User: How can a small protein grip a site that mixes an open strand edge, exposed aromatic rings and scattered charges? The target is a PAS domain S-box-containing protein from Rhodococcus, and the binder is an 80-residue miniprotein.

Target: MTGPSRGLSPEEYRHLLSRNPIAMMVHDQNSRLLEANQACAHLLGYSLTEILRLDARDLVHPDDHVERDRETDALMSGAVDSVSASARKLLRKDGETLWVQASKSVIRGDNFGKIMVFFDKSWTFEVWREGETRA

Starting binder: SLSDEEIKRKLEAAAKKSREKIYPEFGSKIKLIKVHLFQNFAILEVILNDNGKKRIVEYSLYLDENDEPVLERIRDKIEN

Computed backbone of the complex, before any changes:
């Protein structure tokens, strides 16, 4: 190959994903986390070591388990290859609720698909507050 | 079609006016309306004091195919 090759090497690609400021994780068919980046761990208030010991389902607020499971089943069955712009209610390590936008895609391999998830944070603001609530 | 920035601004404006649609139902019970704005939709959390109990009503806000705001209730829970 004599022309300019401007693509990323596999090592550069892995580095880009690990250092990406956008939170990312990958989980298997049983929701076991296989990968997470530092942005994902920080978003949810875990260390990287801590978050990799969890199931992705445990990071989702129980209110969203049914819809989250439906999405996972649709991805794993091949009914869809991706899910975009999905609102998701997550649980941080400290127990606080965090709203995110989740985008998901399936990575197909030899035996089982894997699900890559990206989380975007919201811009959060108040549009009304009771005057007495400042106390 | 609207640009990404125009969509976000339109959703923000609709969120700010959402009190007009929400207040008639709950009135003085409302303590806080919080918006979680994303690129193409928002979540509104309405935090209420309902007879001494915390109540949270959640809405989805998005633009329909005509770029008009739609506010849909998704959950209504009393905590404790």
């Amino acid at each position: 190959m004599t022309g300019p090759s401007r693509g990323l090497s596999p090592e550069e690609y892995r580095h880009l994903l690990s250092r990406n400021p956008i939170a990312m994780m990958v989980h298997d068919q049983n929701s076991r986390l296989l990968e997470a980046n530092q942005a994902c761990a920080h978003l949810l208030g875990y260390s990287l070591t801590e978050i990799l010991r969890l199931d992705a389902r445990d990071l989702v607020h129980p209110d969203d388990h049914v819809e989250r499971d439906r999405e996972t089943d649709a991805l794993m069955s091949g009914a869809v290859d991706s899910v975009s712009a999905s609102a998701r209610k997550l649980l941080r390590k400290d127990g606080e609720t965090l709203w995110v936008q989740a985008s998901k895609s399936v990575i197909r391999g030899d035996n089982f698909g894997k699900i890559m998830v990206f989380f975007d944070k919201s811009w959060t603001f108040e549009v009304w507050r009771e005057g007495e609530t400042r106390a | 079609s609207l640009s990404d920035e125009e969509i976000k601004r339109k959703l923000e404006a609709a969120a700010k006016k959402s009190r007009e649609k929400i207040y008639p139902e709950f009135g003085s019970k409302i303590k806080l309306i919080k918006v979680h704005l994303f690129q193409n939709f928002a979540i509104l959390e309405v935090i209420l004091n309902d007879n001494g109990k915390k109540r949270i009503v959640e809405y989805s806000l998005y633009l329909d195919e005509n770029d008009e705001p739609v506010l849909e209730r998704i959950r209504d829970k009393i905590e404790n």

Reply: It has to make up for the water it displaces, giving polar groups new partners while covering nonpolar surface. The starting binder pairs its first strand with the target's backbone from Trp123 to Glu130, lays a helix alongside, and extends its sheet past Trp99 toward Asp63. All structures and binding outcomes here are computed rather than measured.

User: What happens if binder Glu58 goes to Gln?

Reply: Glu58, on the third strand, touches target Trp99 and forms a salt bridge with Lys89, though it lies near the like-charged Asp63. The candidate is predicted to bind worse. Gln keeps the Trp99 contact but loses the bridge, suggesting that the attraction outweighs the repulsion. The starting design remains the template, which changes only when a candidate improves on it.

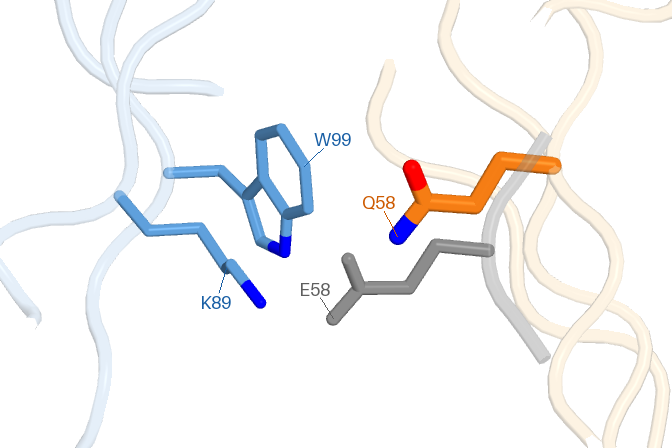
Glu58 to Gln beside target Lys89 and Trp99, with the old side chain gray, the new one orange and target residues blue. The close-ups each come from a single predicted structure, whose polar contacts are dashed; the text goes by what most predictions agree on, which may be fewer bonds.

User: And Ile30 to Leu, in the binder loop before the first strand?

Reply: Ile30 rests against target Trp128. Predicted binding is essentially unchanged, so the template keeps Ile. Leu touches the same ring, while binder Arg19 trades its Trp128 contact for a hydrogen bond to the Val127 backbone. Either isomer seems to serve.

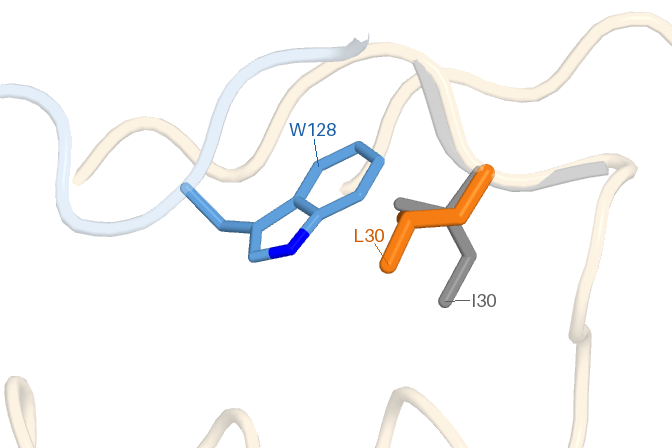
Ile30 to Leu beside target Trp128.

User: What about Ser18 to Thr, Lys31 to Gln and Val35 to Tyr together?

Reply: Helical Ser18 grazes target Val127. On the first strand, Lys31 holds target Glu130 by backbone pairing and a salt bridge, and Val35 sits against Phe125 and Val127. The modelled interface deteriorates. Thr18 makes no lasting contact, Gln31 pairs with Arg129 instead, and Tyr35 keeps valine's partners. The lost charge pair or the added bulk could be responsible.

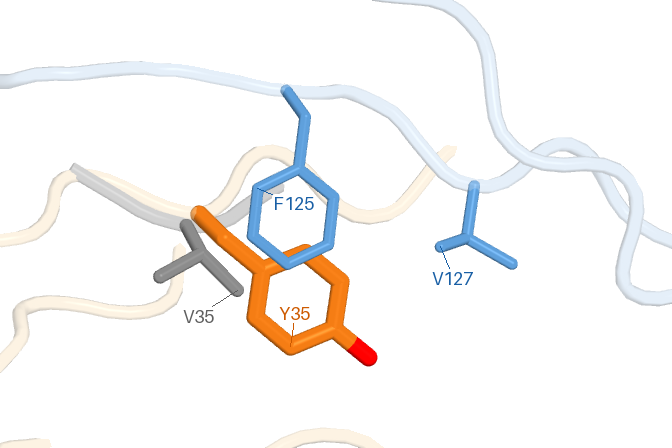
Val35 to Tyr with target Phe125 and Val127.

User: Suppose the substitutions are Arg19 to Tyr, Leu32 to Asn and Arg75 to Lys.

Reply: Arg19 reaches from the helix to target Trp128, Leu32 touches Glu126 and Arg129, and fourth-strand Arg75 bridges to Asp63 and Asp64. Predicted binding is weaker. Tyr19 and Asn32 both meet Trp128, but Lys75 disengages and binder Lys31 loses its backbone bond to Glu130. The interface probably loosens at both places.

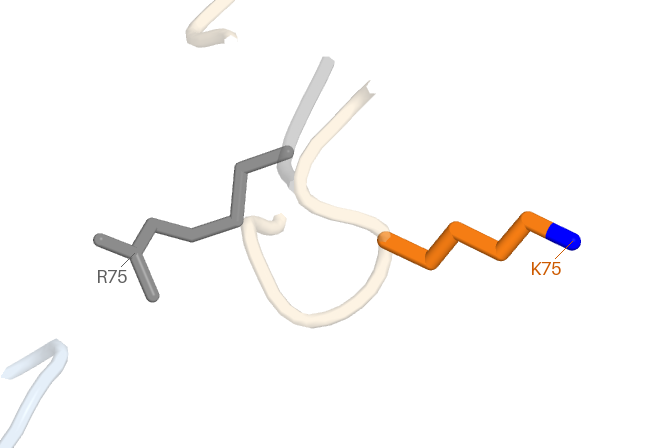
Arg75 to Lys, with the old binder laid onto the new pose and no target residue near enough to draw.

User: How do Glu12 to His, Leu37 to Phe and Glu45 to Asn fare?

Reply: Helical Glu12 and first-strand Leu37 both lie against target Trp123 and Phe125, while second-strand Glu45 only brushes Trp99. This candidate is predicted to bind far worse. It has no reliable placement on the target, so contacts cannot explain the loss.

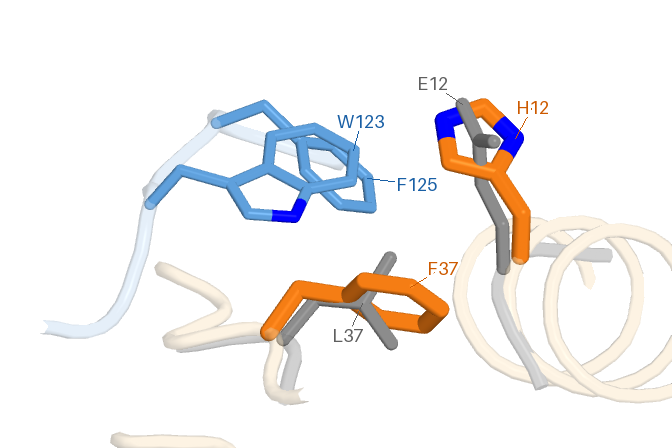
Leu37 to Phe and Glu12 to His with target Trp123 and Phe125.

User: At those same positions, what about Glu12 to Leu, Leu37 to Arg and Glu45 to Met?

Reply: The same contacts with target Trp123, Phe125 and Trp99 are involved. The modelled interface deteriorates sharply, and the binder's position is again uncertain. Arg may suit leucine's nonpolar niche poorly, but both candidates also remove Glu45, so the cause stays open.

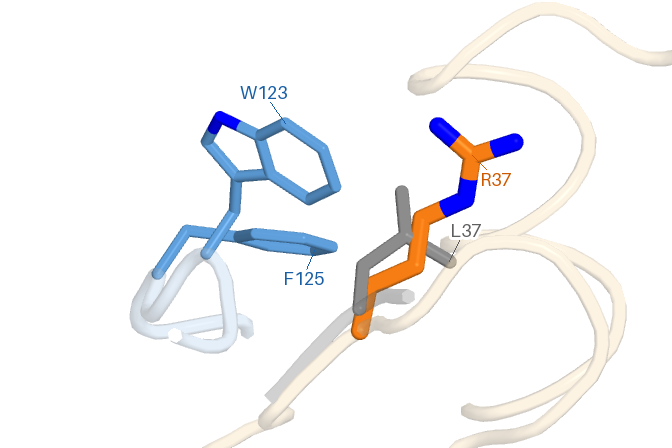
Leu37 to Arg beside target Trp123 and Phe125.

User: Take Val35 to Ala, Phe38 to Ser, Arg75 to Ala and Lys77 to Asp.

Reply: Val35 covers target Phe125 and Val127, and loop residue Phe38 spans Trp99 to Gln101, Lys121 and Ser122. Arg75 and Lys77 pair with the target's aspartates. Predicted binding is much weaker. Ala35 no longer reaches Val127, Ser38 touches only Gln101 and Ser122, and positions 75 and 77 let go. Reduced packing and lost salt bridges plausibly add up.

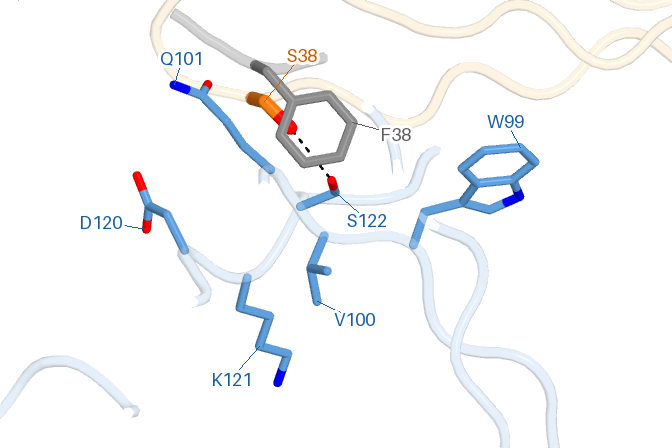
Phe38 to Ser among target Trp99, Gln101 and Ser122.

User: What comes of Ala14 to Ile, Ser18 to Ile, Leu71 to Ile and Arg75 to Lys?

Reply: Ala14 and Leu71 have no regular target partner, Ser18 skims Val127, and Arg75 engages Asp63 and Asp64. The candidate is predicted to bind worse. Lys75 hardly reaches the target, and binder Leu2, Ile7 and Leu11 take over the aromatic contacts of Glu12 and Lys16. Either the missing bridges or a shifted helix might account for it.

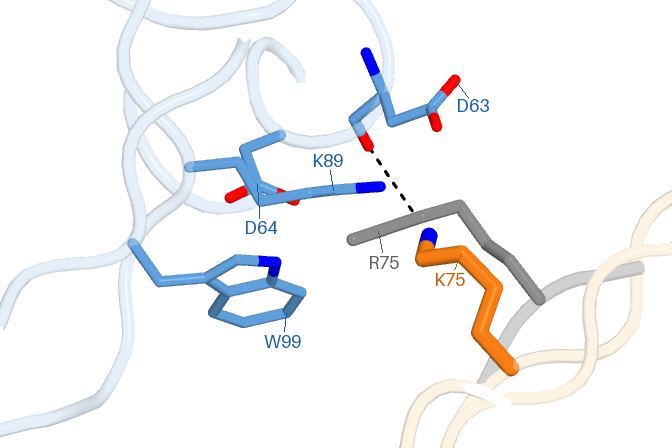
Arg75 to Lys with target Asp63, Asp64, Lys89 and Trp99.

User: And Glu12 to Gln, Ile33 to Glu and Ile43 to Thr?

Reply: Glu12 touches target Trp123 and Phe125. Ile33 pairs with and packs against Val127 and Trp128, and second-strand Ile43 meets Ala87 and Trp99. Predicted binding is far weaker, with no trustworthy arrangement to inspect. Burying a carboxylate at position 33 would be costly, though that is only a chemical inference.

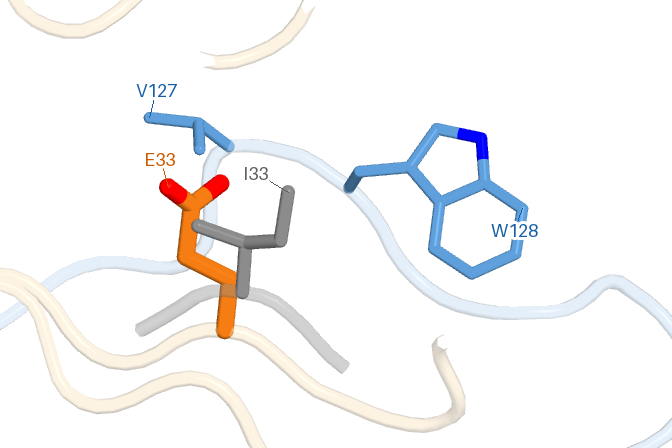
Ile33 to Glu by target Val127 and Trp128, with the candidate laid onto the earlier design's pose.

User: What does Phe41 to Met do alone?

Reply: Phe41, in the loop after the first strand, leans on target Ala87 and Gln101. The modelled interface improves, and this candidate becomes the template. Met keeps the Ala87 contact, and binder Arg19 gains a hydrogen bond to the Val127 backbone. That bond also appears with Leu30 without benefit, so a likelier reason is that a flexible chain fits here more easily than a ring.

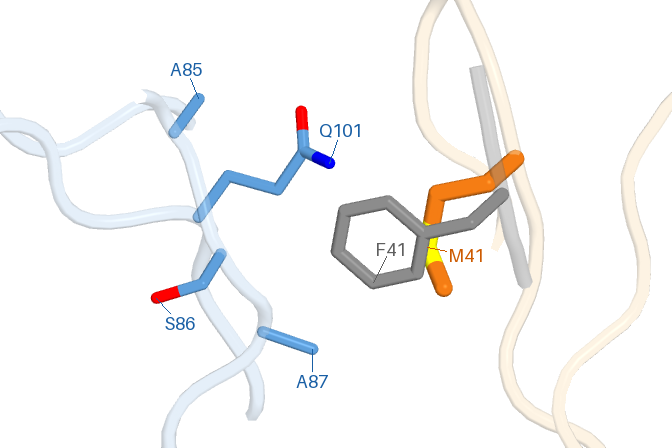
Phe41 to Met with target Ala85, Ser86, Ala87 and Gln101.

User: On that template, what about Leu32 to Asn, Asn51 to Asp, Arg75 to Lys and Lys77 to Glu?

Reply: Leu32 touches target Glu126 and Arg129, and loop residue Asn51 has no stable partner. Arg75 bridges to Asp64, and Lys77 to Asp63. Predicted binding weakens. Asn32 hydrogen-bonds to Glu126 and Lys75 pairs with Asp63, but the Asp64 bridge disappears and Glu77 sits near Asp63. Placing acid beside acid probably contributes.

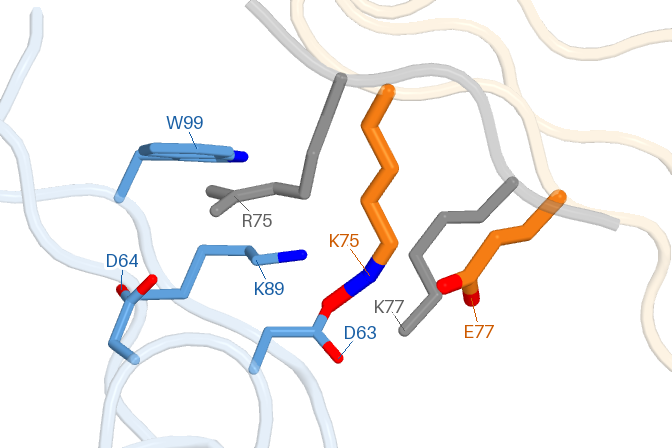
Arg75 to Lys and Lys77 to Glu near target Asp63, Asp64 and Lys89.

User: Consider Ile33 to Leu, Asn40 to Gly and Glu58 to Phe.

Reply: Ile33 covers target Val127 and Trp128, loop residue Asn40 hydrogen-bonds to Gln101, and Glu58 pairs with Lys89. The modelled interface deteriorates greatly. Leu33 retains the backbone pairing but stops packing against Trp128, Gly40 loses Gln101, and Phe58 touches only Trp99. Losing Glu58 is unfavorable even alone, and the other losses may compound it.

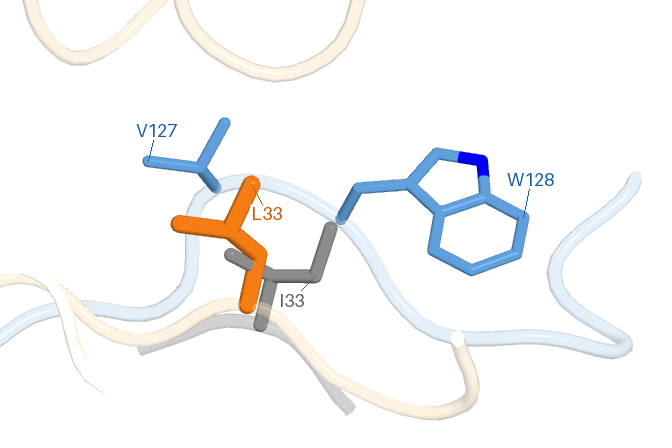
Ile33 to Leu beside target Val127 and Trp128.

User: How about Glu12 to Arg, Leu37 to Phe, Asn40 to Gln and Glu58 to Asp?

Reply: Glu12 and Leu37 share target Trp123 and Phe125, while Asn40 holds Gln101 and Glu58 holds Lys89. The candidate is predicted to bind worse. Arg12 and Phe37 leave Phe125 and contact Glu126, the strand pairing shifts, and Gln40 loses its partner. Asp58 makes no bridge, suggesting that reach matters there as well as charge.

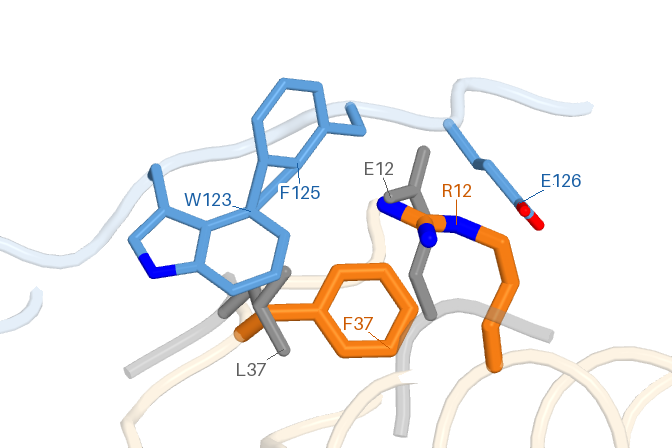
Leu37 to Phe and Glu12 to Arg with target Trp123, Phe125 and Glu126.

User: What follows from Glu12 to Lys, Ile30 to Leu, Ile43 to Val and Arg73 to Lys?

Reply: Glu12 lies on target Trp123 and Phe125, Ile30 on Trp128, and Ile43 on Ala87 and Trp99. Fourth-strand Arg73 makes no persistent contact. Predicted binding is stronger, and all these substitutions enter the template. The partners stay the same except that Val43 gives up Ala87, so the contacts do not explain the gain.

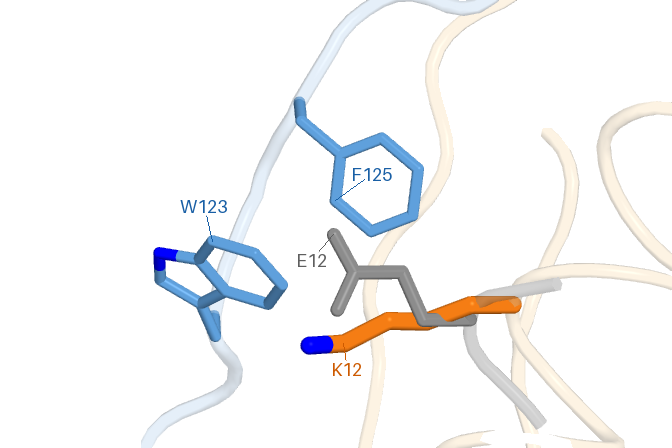
Glu12 to Lys beside target Trp123 and Phe125.

User: And Phe38 to Thr, Ser60 to Leu and Glu79 to Leu?

Reply: Phe38 spreads over target Trp99 to Gln101, Lys121 and Ser122, whereas Ser60 and Glu79, on the third and fourth strands, lack steady partners. The modelled interface improves, making this the template. Thr38 covers less but hydrogen-bonds to Gln101, Leu60 grazes Ala87, and Leu79 stays clear. Binder Gln39 and Asn40 gain hydrogen bonds involving the backbone, with Asp120 and Gln101 respectively. A smaller residue may let the loop settle closer, although Thr38 is not tested alone and Ser38 appears in a much poorer candidate.

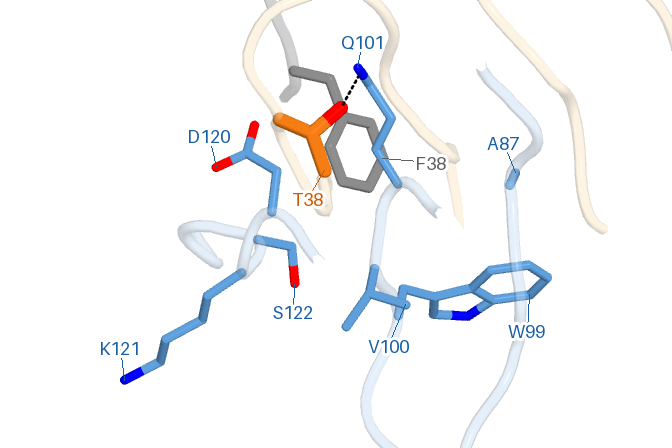
Phe38 to Thr among target Val100, Gln101, Asp120 and Ser122.

User: What about Leu32 to Ile, Val35 to Leu and Gln39 to Glu?

Reply: Leu32 touches target Glu126 and Arg129, Val35 meets Phe125 and Val127, and Gln39 bonds to Asp120. This candidate is predicted to bind worse. Ile32 keeps its partners, but Leu35 loses Val127, as do binder Lys16 and Arg19, and Glu39 loses the Asp120 bond. Leucine may displace the helix, and Asp120 may repel the new acid.

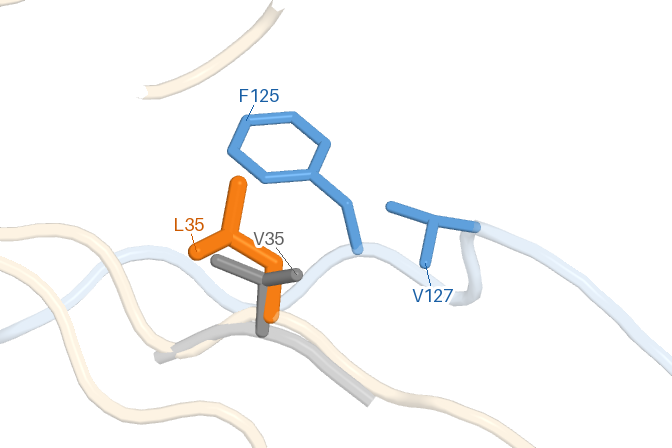
Val35 to Leu with target Phe125 and Val127.

User: Which design comes out best overall?

Reply: It is the template carrying Lys12, Leu30, Thr38, Met41, Val43, Leu60, Lys73 and Leu79. It is predicted to bind far better than the start, with a confidently modelled interface.

Final binder: SLSDEEIKRKLKAAAKKSREKIYPEFGSKLKLIKVHLTQNMAVLEVILNDNGKKRIVEYLLYLDENDEPVLEKIRDKILN

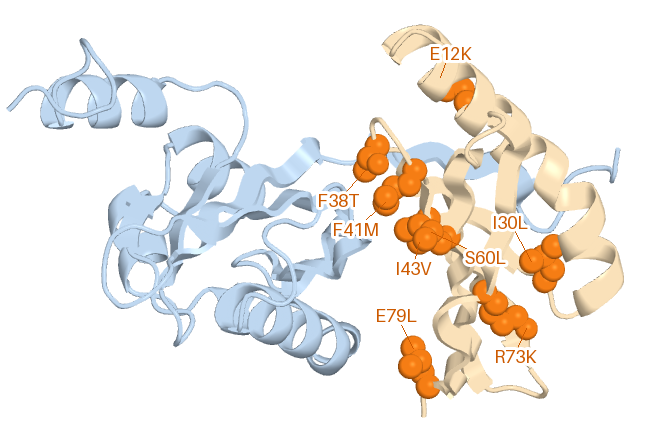
The whole final complex, with the target pale blue, the binder pale orange and side chains that differ from the start as orange spheres.

User: So what does this target want from a binder?

Reply: The predictions favor a strand that pairs with the target's backbone through binder positions 31, 33, 35 and 37. Ile33, Val35 and Leu37 supply aliphatic side chains for the surface around target Phe125, Val127 and Trp128, and Lys31 adds a salt bridge to Glu130. Ile or Leu serves at position 30.

In the adjoining loop, they favor flexible Met41 over Phe against target Ala87, with compact polar Thr38 and Asn40 bonding to Gln101. Across the sheet, they favor a nonpolar residue such as Val43 on Trp99, Glu58 reaching Lys89, and Arg75 and Lys77 facing Asp64 and Asp63.

They argue most directly against neutralizing Glu58. With less certainty, because the substitutions come in groups, they also discourage charges at 33 or 37, resizing Val35, an acid at 77, and even the conservative change of Arg75 to Lys.